# Substitutions in a minibinder against the Nif-specific regulatory protein

The starting design was a helical minibinder of 73 residues with no reliably predicted position on its target, the bacterial Nif-specific regulatory protein. All structures and outcomes here came from computation, and none was measured in an experiment.

Target sequence: MNHVSQTATSKIIIGHAASTLEMKRLIETVAPSAGPVLVSGPTGAGKELVAQALHEDSGRSGELVAVNCAAIPAELMESELFGYEKGAFTGADKRRAGRFEQSDKGTLFLDEIGDMPPSLQTKLLRVLESHTVRRVGGSAEIPLDLRLVCATHKDLREMVENGSFRADLYYRLNVFPIDVPPLAERTDDIEAILKSLVAKHHKRNPSIKPPLFADSAYKALLAYDWPGNVRELRNVIDRAFVLFGGCEVTGQHVRENLLSLRLPNEINPIERDALWEATADLFGNPGPELPSYSSEPPKPEDYKPWFSHHDQIDLRGHLRDIEVVLIEAALGVSDGMVSHAADKLSIGRTTLIEKMKKLVIDKNGDGMST

Starting binder sequence: MEEFRRKFEEYLERLENSDLETIDKVLEDFAKYADEFLMEVIDSDDWNEAMKLMNEYFDKYNERKAELERESQ

This is the structural model for those sequences.
């Protein structure tokens, strides 16, 4: 790997498959130019990494500003992109610079450009033609020196034909087309991408022993069609750290435990994809605050009536029974996976194994079932 | 890879000399070094060897921590 000192593209884009090398060569060739780049490829294939590589190899001193046109409500997109003057609309109490202004001297990445409303497509075309932007409610032409990178998973030519995308904008954007291959078309890269994801995950969580992937696991990963591309592979690696941290991952584990969200619950493909998208930001954003049950310790008053019905209680036996019940419940919801059950109990895996031995509990949670 | 093996032995010695107050820091320091090395050798056979040594280190860490916990009782 002769690598590190050549380009940012070679550091950012992992892989050596023929389609990947072709993409890298195009990025490196196009990055120094000023013309727009249109990045096409399926969801989760790494179009944002192409934008990052283009920006870093461009020599531009400004920021890489990213906007996802699918994530911003259409009624807010104009103010986000173009900014606004005081009083431009109800609630515009102060002037605000838009994403175009924020990207001056740098790169603006517009992800999912096909979701841009037609009226904003007209305004984008004017920015490309004039190299200036106007805030909503203003008349000043603000000069811009930015590199535009757009991405889409949609067929923009088809959208032009059906009227949902402007033909004139399409041809202004399609100056340097770059195709990002689906992961299924760059399977020679899966091993390297997996290794990169494992190392990055462990760097964030050094107290978690990484999973080790057997040759059969790699074969299973290569046989899968990767509809969620690299994003799906990252989620698989994240699950492997949870389910198989410190363990060997086999091909059967991949097929049955990692490519499915939960072991005993078969989730149909549509629900799986929705769950994928719902969990995509879990590591980047805290989840919504969940309602918490009261975690206050029990009070003596809660137990005083108990002694009205019992002359005496075997304290050690009672605490043992509670511990057994909680361990069996955790193993049950964890489908017998000791490391997952230990996490649910907030104890170490080794500690749980020792308790199970002392209490004569097998990993199925009841000692004698199935 | 020769330097990685030397560092591995250095960190094993620090682990053997650790106590309950320092042991987690020793693991964290080794992990940071090891993860940087893993990224450098991602396309090399050395990646697999480094990963195996890293897991061996983790096994030693768990053994040492269990030993220290028993001694503190």
């Amino acid at each position: 790997m002769n690598h590190v000192s050549q380009t940012a593209t070679s550091k950012i884009i992992i892989g050596h498959a023929a389609s990947t090398l072709e993409m890298k060569r195009l990025i490196e060739t196009v990055a120094p130019s000023a013309g727009p780049v249109l990045v096409s490829g399926p969801t989760g294939a790494g179009k944002e990494l192409v934008a990052q590589a283009l920006h870093e190899d461009s020599g531009r001193s400004g920021e890489l500003v990213a906007v996802n046109c699918a994530a911003i409500p259409a009624e807010l997109m104009e103010s986000e992109l173009f900014g606004y003057e005081k009083g431009a609309f109800t609630g515009a109490d102060k002037r605000r610079a838009g994403r175009f202004e924020q990207s001056d001297k740098g790169t603006l990445f517009l992800d999912e450009i096909g979701d841009m409303p037609p009226s904003l497509q007209t305004k984008l075309l004017r920015v490309l033609e004039s190299h200036t932007v106007r805030r909503v409610g203003g008349s000043a032409e603000i000069p811009l020196d930015l590199r535009l990178v757009c991405a889409t998973h949609k067929d923009l030519r088809e959208m032009v034909e059906n009227g949902s995308f402007r033909a004139d904008l399409y041809y202004r954007l399609n100056v340097f087309p770059i195709d990002v291959p689906p992961l299924a078309e760059r399977t020679d890269d899966i091993e390297a991408i997996l290794k990169s994801l494992v190392a990055k995950h462990h760097k964030r969580n050094p107290s978690i022993k990484p999973p080790l992937f057997a040759d059969s696991a790699y074969k299973a990963l290569l046989a899968y069609d990767w509809p969620g591309n690299v994003r799906e592979l990252r989620n698989v690696i994240d699950r492997a750290f949870v389910l198989f941290g410190g363990c060997e991952v086999t091909g059967q584990h991949v097929r049955e435990n990692l490519l499915s969200l939960r072991l005993p619950n078969e989730i149909n493909p549509i629900e799986r994809d929705a769950l994928w998208e719902a969990t995509a930001d879990l590591f980047g954003n805290p989840g919504p605050e969940l309602p918490s049950y009261s975690s206050e310790p029990p009070k003596p008053e809660d137990y005083k009536p108990w002694f009205s019905h019992h002359d005496q209680i075997d304290l050690r036996g009672h605490l043992r029974d509670i511990e057994v019940v909680l361990i069996e419940a955790a193993l049950g919801v964890s489908d017998g996976m000791v490391s997952h059950a230990a996490d649910k109990l907030s104890i170490g895996r080794t500690t749980l194994i020792e308790k199970m031995k002392k209490l004569v509990i097998d990993k199925n949670g009841d000692g004698m079932s199935t | 890879m020769e330097e990685f093996r030397r560092k591995f032995e250095e960190y094993l010695e620090r682990l053997e000399n650790s106590d309950l107050e320092t042991i987690d820091k020793v693991l964290e320091d080794f992990a940071k070094y090891a993860d940087e090395f893993l990224m450098e050798v991602i396309d090399s056979d050395d990646w697999n060897e480094a990963m195996k040594l890293m897991n061996e280190y983790f096994d030693k860490y768990n053994e040492r921590k269990a030993e220290l916990e028993r001694e503190s009782q």

Each trial made one or two substitutions in the baseline, meaning the best design so far, and was compared with it.

## Helix 2, helix 3 and the connecting loop

In trial 1, W47R was predicted to impair binding. It exchanged a large aromatic side chain near the start of binder helix 3 for a flexible, positively charged one. Neither version could be placed on the target with confidence, so no particular contact explained the result, and the starting design remained the baseline.

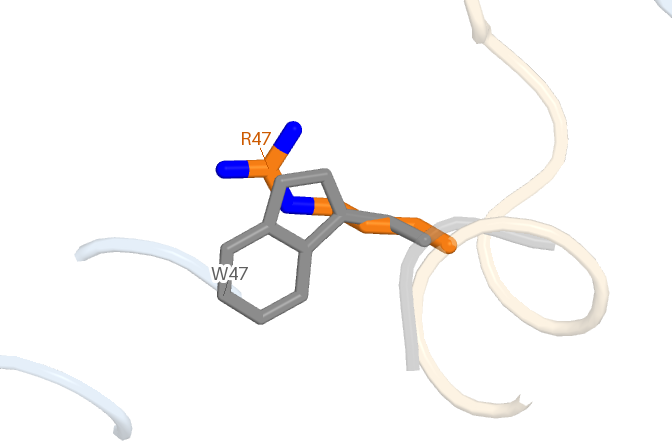
W47R, with the old side chain in gray laid onto the pose of the new one in orange; target residues, blue in close-ups, were too distant to be drawn. Here and below, any dashes link polar atoms that lie close in one sampled model; some don't hold up in repeat predictions, and the text doesn't count them.

Trial 2 introduced F58E/D59Y, and computed binding went down. On binder helix 3, an aromatic residue became acidic while its acidic neighbour became aromatic. The pose was still uncertain, and the two effects could not be separated. Both substitutions were dropped.

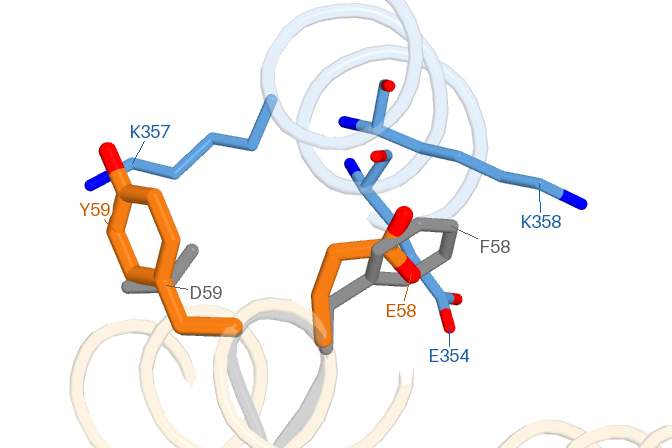
F58E/D59Y with target Glu354, Lys357 and Lys358, the old binder superimposed on the new pose.

For D35N/N55E in trial 3, the predicted effect was negative. The pair removed a negative charge from binder helix 2 and added one to helix 3. Moving the charge produced no dependable pose from which to read a cause, and the baseline stood.

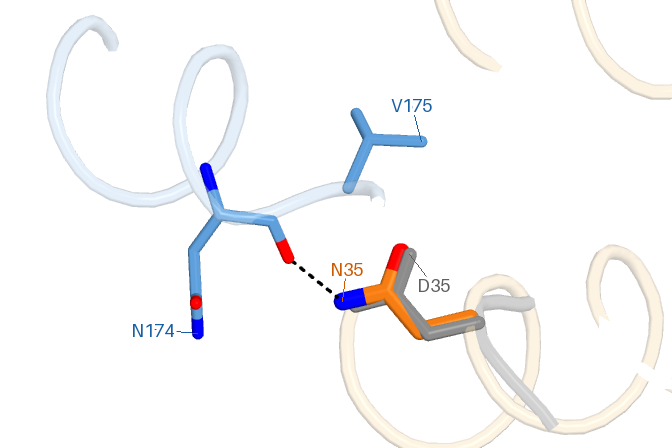
D35N with target Asn174 and Val175, the old binder laid onto the new pose.

Trial 4, L38D/N55E, was expected to reduce affinity. It added two carboxylates, one replacing the hydrophobic Leu38 of binder helix 2. Aspartate generally supports a helix less well than leucine, which may have contributed, although the placement was too uncertain to interpret. The pair was discarded.

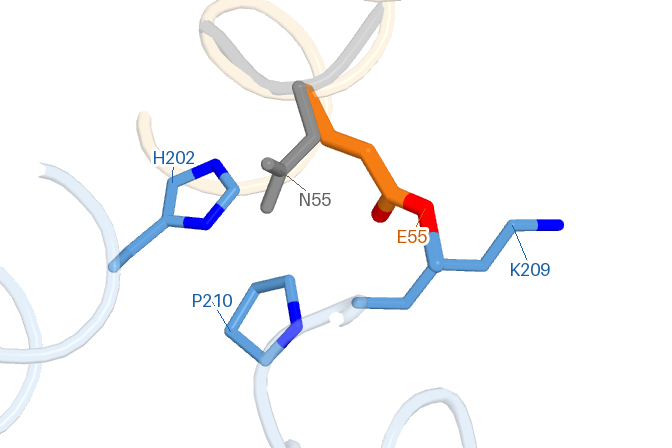
N55E with target His202, Lys209 and Pro210, the old binder overlaid on the new pose.

W47F, in trial 5, was predicted to diminish binding and was not kept. Phenylalanine left binder position 47 aromatic but lacked the size and ring NH of tryptophan. With arginine also disfavored, something particular to tryptophan seemed useful, though there were no trustworthy contacts to show what.

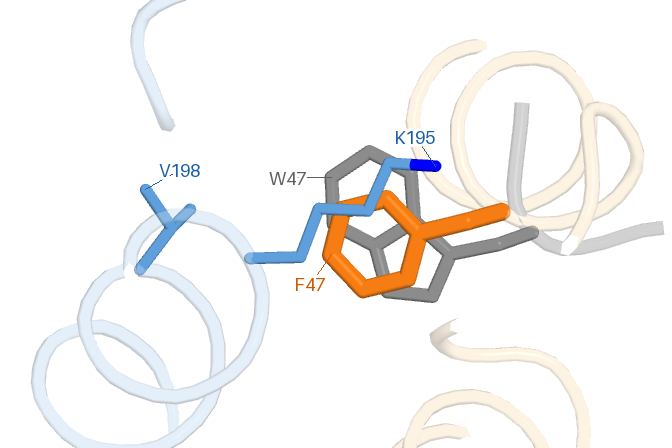
W47F with target Lys195 and Val198.

With D43L in trial 6, computed binding fell. Binder Asp43 lay in the loop between helices 2 and 3. Aspartate often stabilizes turns through hydrogen bonds that a leucine side chain cannot make, but with the pose unresolved this was only a possible reason. Asp43 stayed.

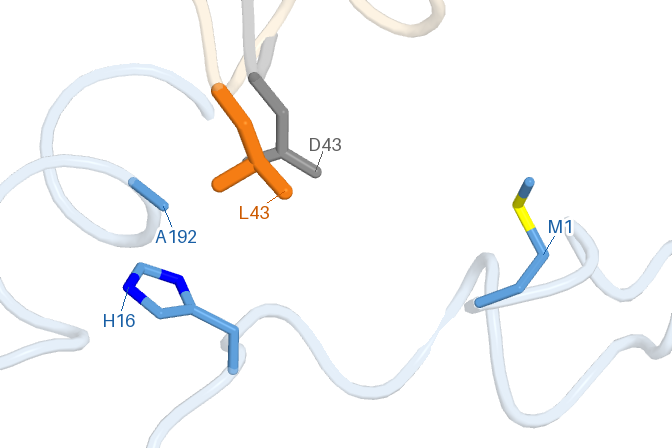
D43L with target Met1, His16 and Ala192.

Trial 7 combined M39E/W47R and was predicted to impair binding. Two hydrophobic binder residues, one on helix 2 and one on helix 3, became charged. No clear docking emerged and the pair was set aside. The direction matched W47R alone, leaving the role of Glu39 unknown.

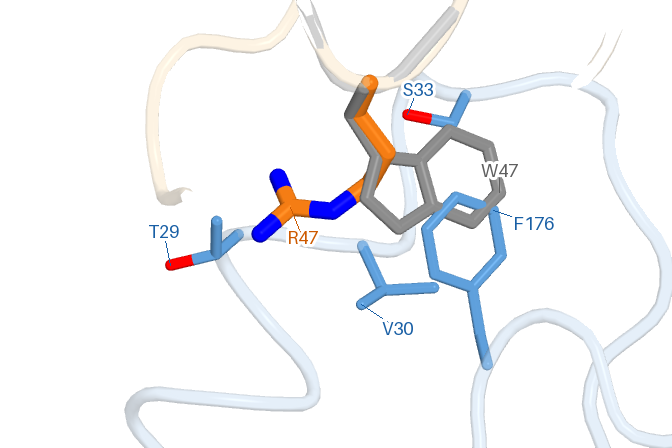
W47R with target Thr29, Val30, Ser33 and Phe176, the old binder superimposed on the new pose.

In trial 8, A31L/L38Y had a negative predicted effect. Both substitutions enlarged side chains about two turns apart on one face of binder helix 2. Crowding was conceivable, but the modelled complex was too doubtful to show it, and neither was retained.

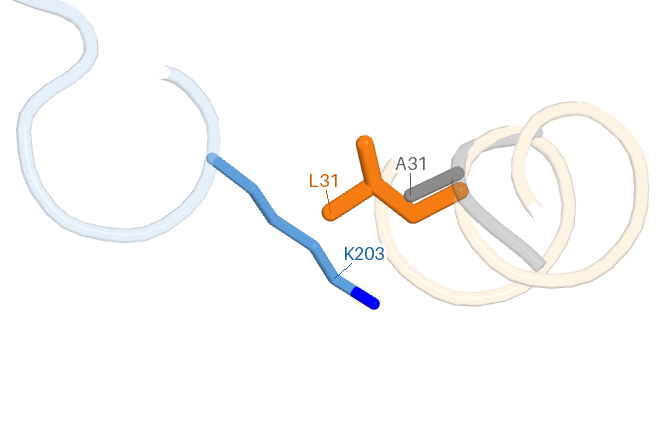
A31L with target Lys203, the old binder laid onto the new pose.

Trial 9, W47R/S72R, was expected to reduce affinity. It put a positive charge near each end of binder helix 3 without settling the pose. Since W47R had been unfavorable by itself, little could be inferred about Arg72. The starting design was still the baseline.

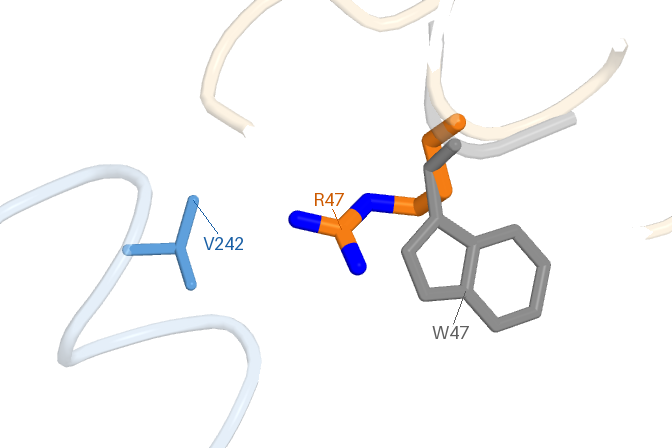
W47R with target Val242, the old binder overlaid on the new pose.

## Positions 58 and 47 on helix 3

In trial 10, F58V was predicted to boost binding greatly. With Phe58 the binder had lacked a reliable placement; now it took a defined one, with Val58 resting against Ser207 and Lys209 in a target loop. A compact nonpolar side chain may have fitted where a phenyl ring was too bulky. Glutamate at this position had brought no such gain, perhaps because of its charge or the accompanying D59Y. The F58V variant became the baseline.

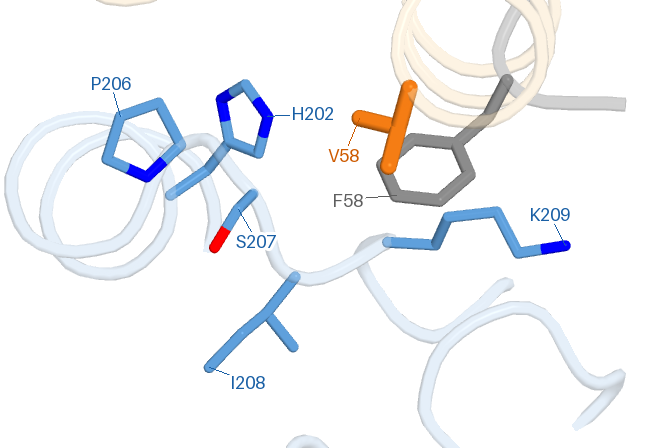
F58V with target His202, Pro206, Ser207, Ile208 and Lys209.

Trial 11 made W47R on this baseline, and computed binding went down sharply. Binder Trp47 had lain against Lys195 and Val198 on a target helix, whereas the arginine variant could no longer be positioned reliably. The broad indole ring plausibly covered the valine and the hydrocarbon stem of the lysine, while arginine would have offered less nonpolar surface and brought like charges together. Trp47 was kept.

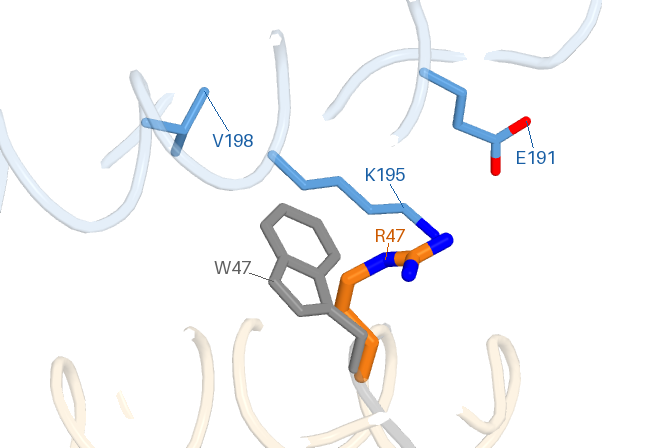
W47R with target Glu191, Lys195 and Val198, the variant laid onto the baseline's pose.

## Positions 32 and 35 on helix 2

Trial 12, K32D/D35F, was expected to enhance affinity. Binder Asp35 had touched target Lys203 and formed a salt bridge with it. Phe35 gave up that bridge but spread across target Ala199, Lys200 and Lys203, suggesting that the alanine and the two lysine stems made a useful surface for a ring.

Binder residue 32 only grazed target Lys203, whether as lysine or aspartate, though a negative charge may have suited the nearby target lysines. The contacts pointed toward Phe35, but neither substitution was tested alone. Both were carried into the new baseline.

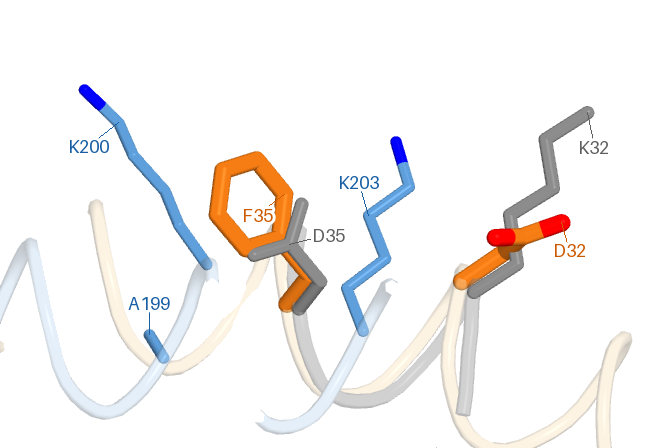
K32D/D35F with target Ala199, Lys200 and Lys203.

## The N-terminal half of helix 3

For W47R/N55E in trial 13, the predicted effect was strongly negative. In the baseline, binder Trp47 met target Lys195 and Val198, while binder Asn55 sat against target Lys209 and Pro210 and hydrogen-bonded to the proline's backbone. The variant had no dependable pose. A charged glutamate cannot donate a hydrogen bond to a carbonyl as asparagine can, but W47R alone had already caused a large drop, so the cost of N55E was unclear. Neither was adopted.

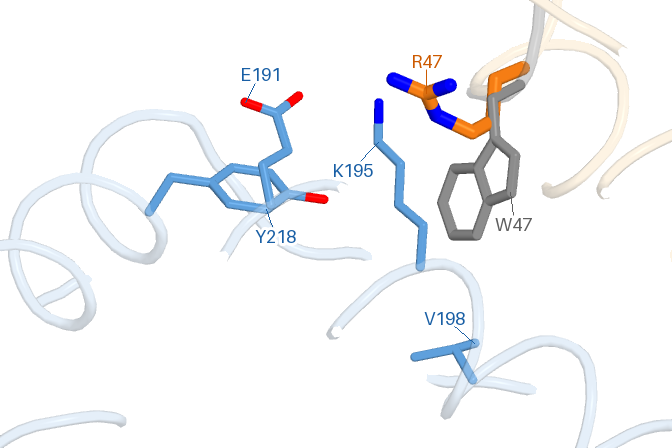
W47R with target Glu191, Lys195, Val198 and Tyr218, the variant superimposed on the baseline's pose.

Trial 14, D32K/M51F, was predicted to diminish binding. On binder helix 2, the restored Lys32 made only marginal contact with target Lys203, as Asp32 had. On helix 3, Met51 had touched target Pro210, and Phe51 reached target Val198 and Leu212 as well. Binder Met39 also gained a contact with target Ile14.

Against these gains, binder Ile42 lost its backbone hydrogen bond to target Lys195, binder Trp47 left target Val198, and binder Asn55 no longer lay against target Lys209. The rigid ring may have won its contacts by displacing its neighbours, although the charge reversal at position 32 could also have mattered. The baseline was retained.

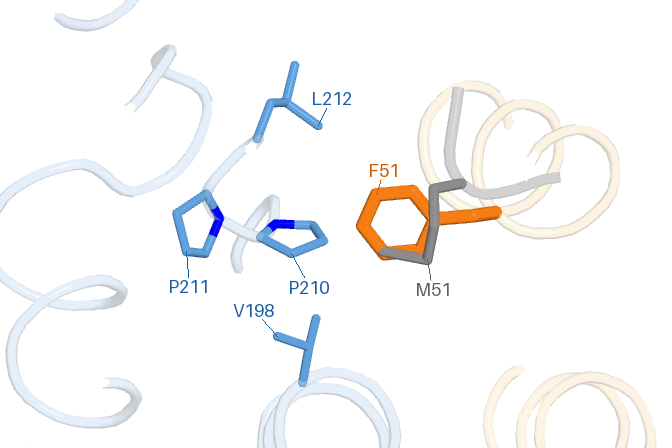
M51F with target Val198, Pro210, Pro211 and Leu212.

## The interface as a whole

The best design was that of trial 12, carrying K32D/D35F/F58V. Its predicted binding was far better than that of the start, and its interface was modelled with confidence.

Final binder sequence: MEEFRRKFEEYLERLENSDLETIDKVLEDFADYAFEFLMEVIDSDDWNEAMKLMNEYVDKYNERKAELERESQ

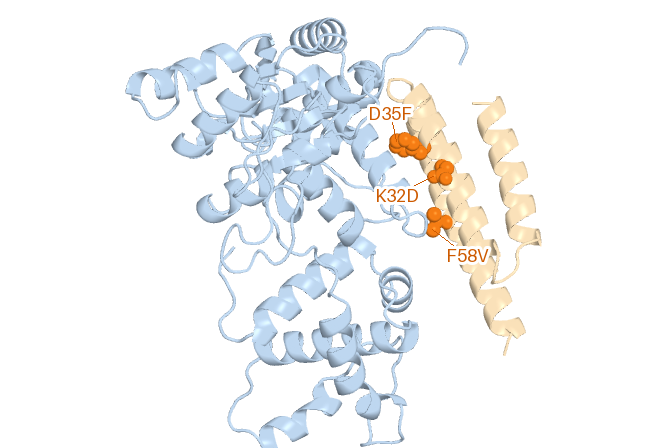
The final complex, with the target in pale blue, the binder in pale orange and the K32D/D35F/F58V side chains as orange spheres.

The predictions favored a largely nonpolar binder face laid over a lysine-rich target helix and the loop after it. Along that helix, binder Phe35 covered target Ala199, Lys200 and Lys203, and binder Trp47 covered target Lys195 and Val198. Aliphatic binder residues filled the space between: Leu38 on target Ala199, Met39 on target Ser196, and Ile42 on target Ala192, Lys195 and Ser196, with its backbone hydrogen bond to Lys195. Binder Met54 met target His202.

Along the target loop, binder Leu27 and Ala31 lay against Pro206, binder Met51 against Pro210, and binder Val58 against Ser207 and Lys209. Polar contacts complemented this packing, with binder Asn55 bonding to the backbone of target Pro210 and binder Asp59 forming a salt bridge with target Lys209.

In the binder, the clearest predicted preferences were for a compact valine over phenylalanine at 58, and for tryptophan over arginine or phenylalanine at 47. An aromatic residue at 35 and an acidic one at 32 were favored as a pair. More tentatively, since the evidence came from paired substitutions, the predictions favored keeping a hydrogen-bond donor at 55 and a carboxylate at 59, while avoiding acidic residues at 38 and 39 and extra bulk at 31, 38 and 51.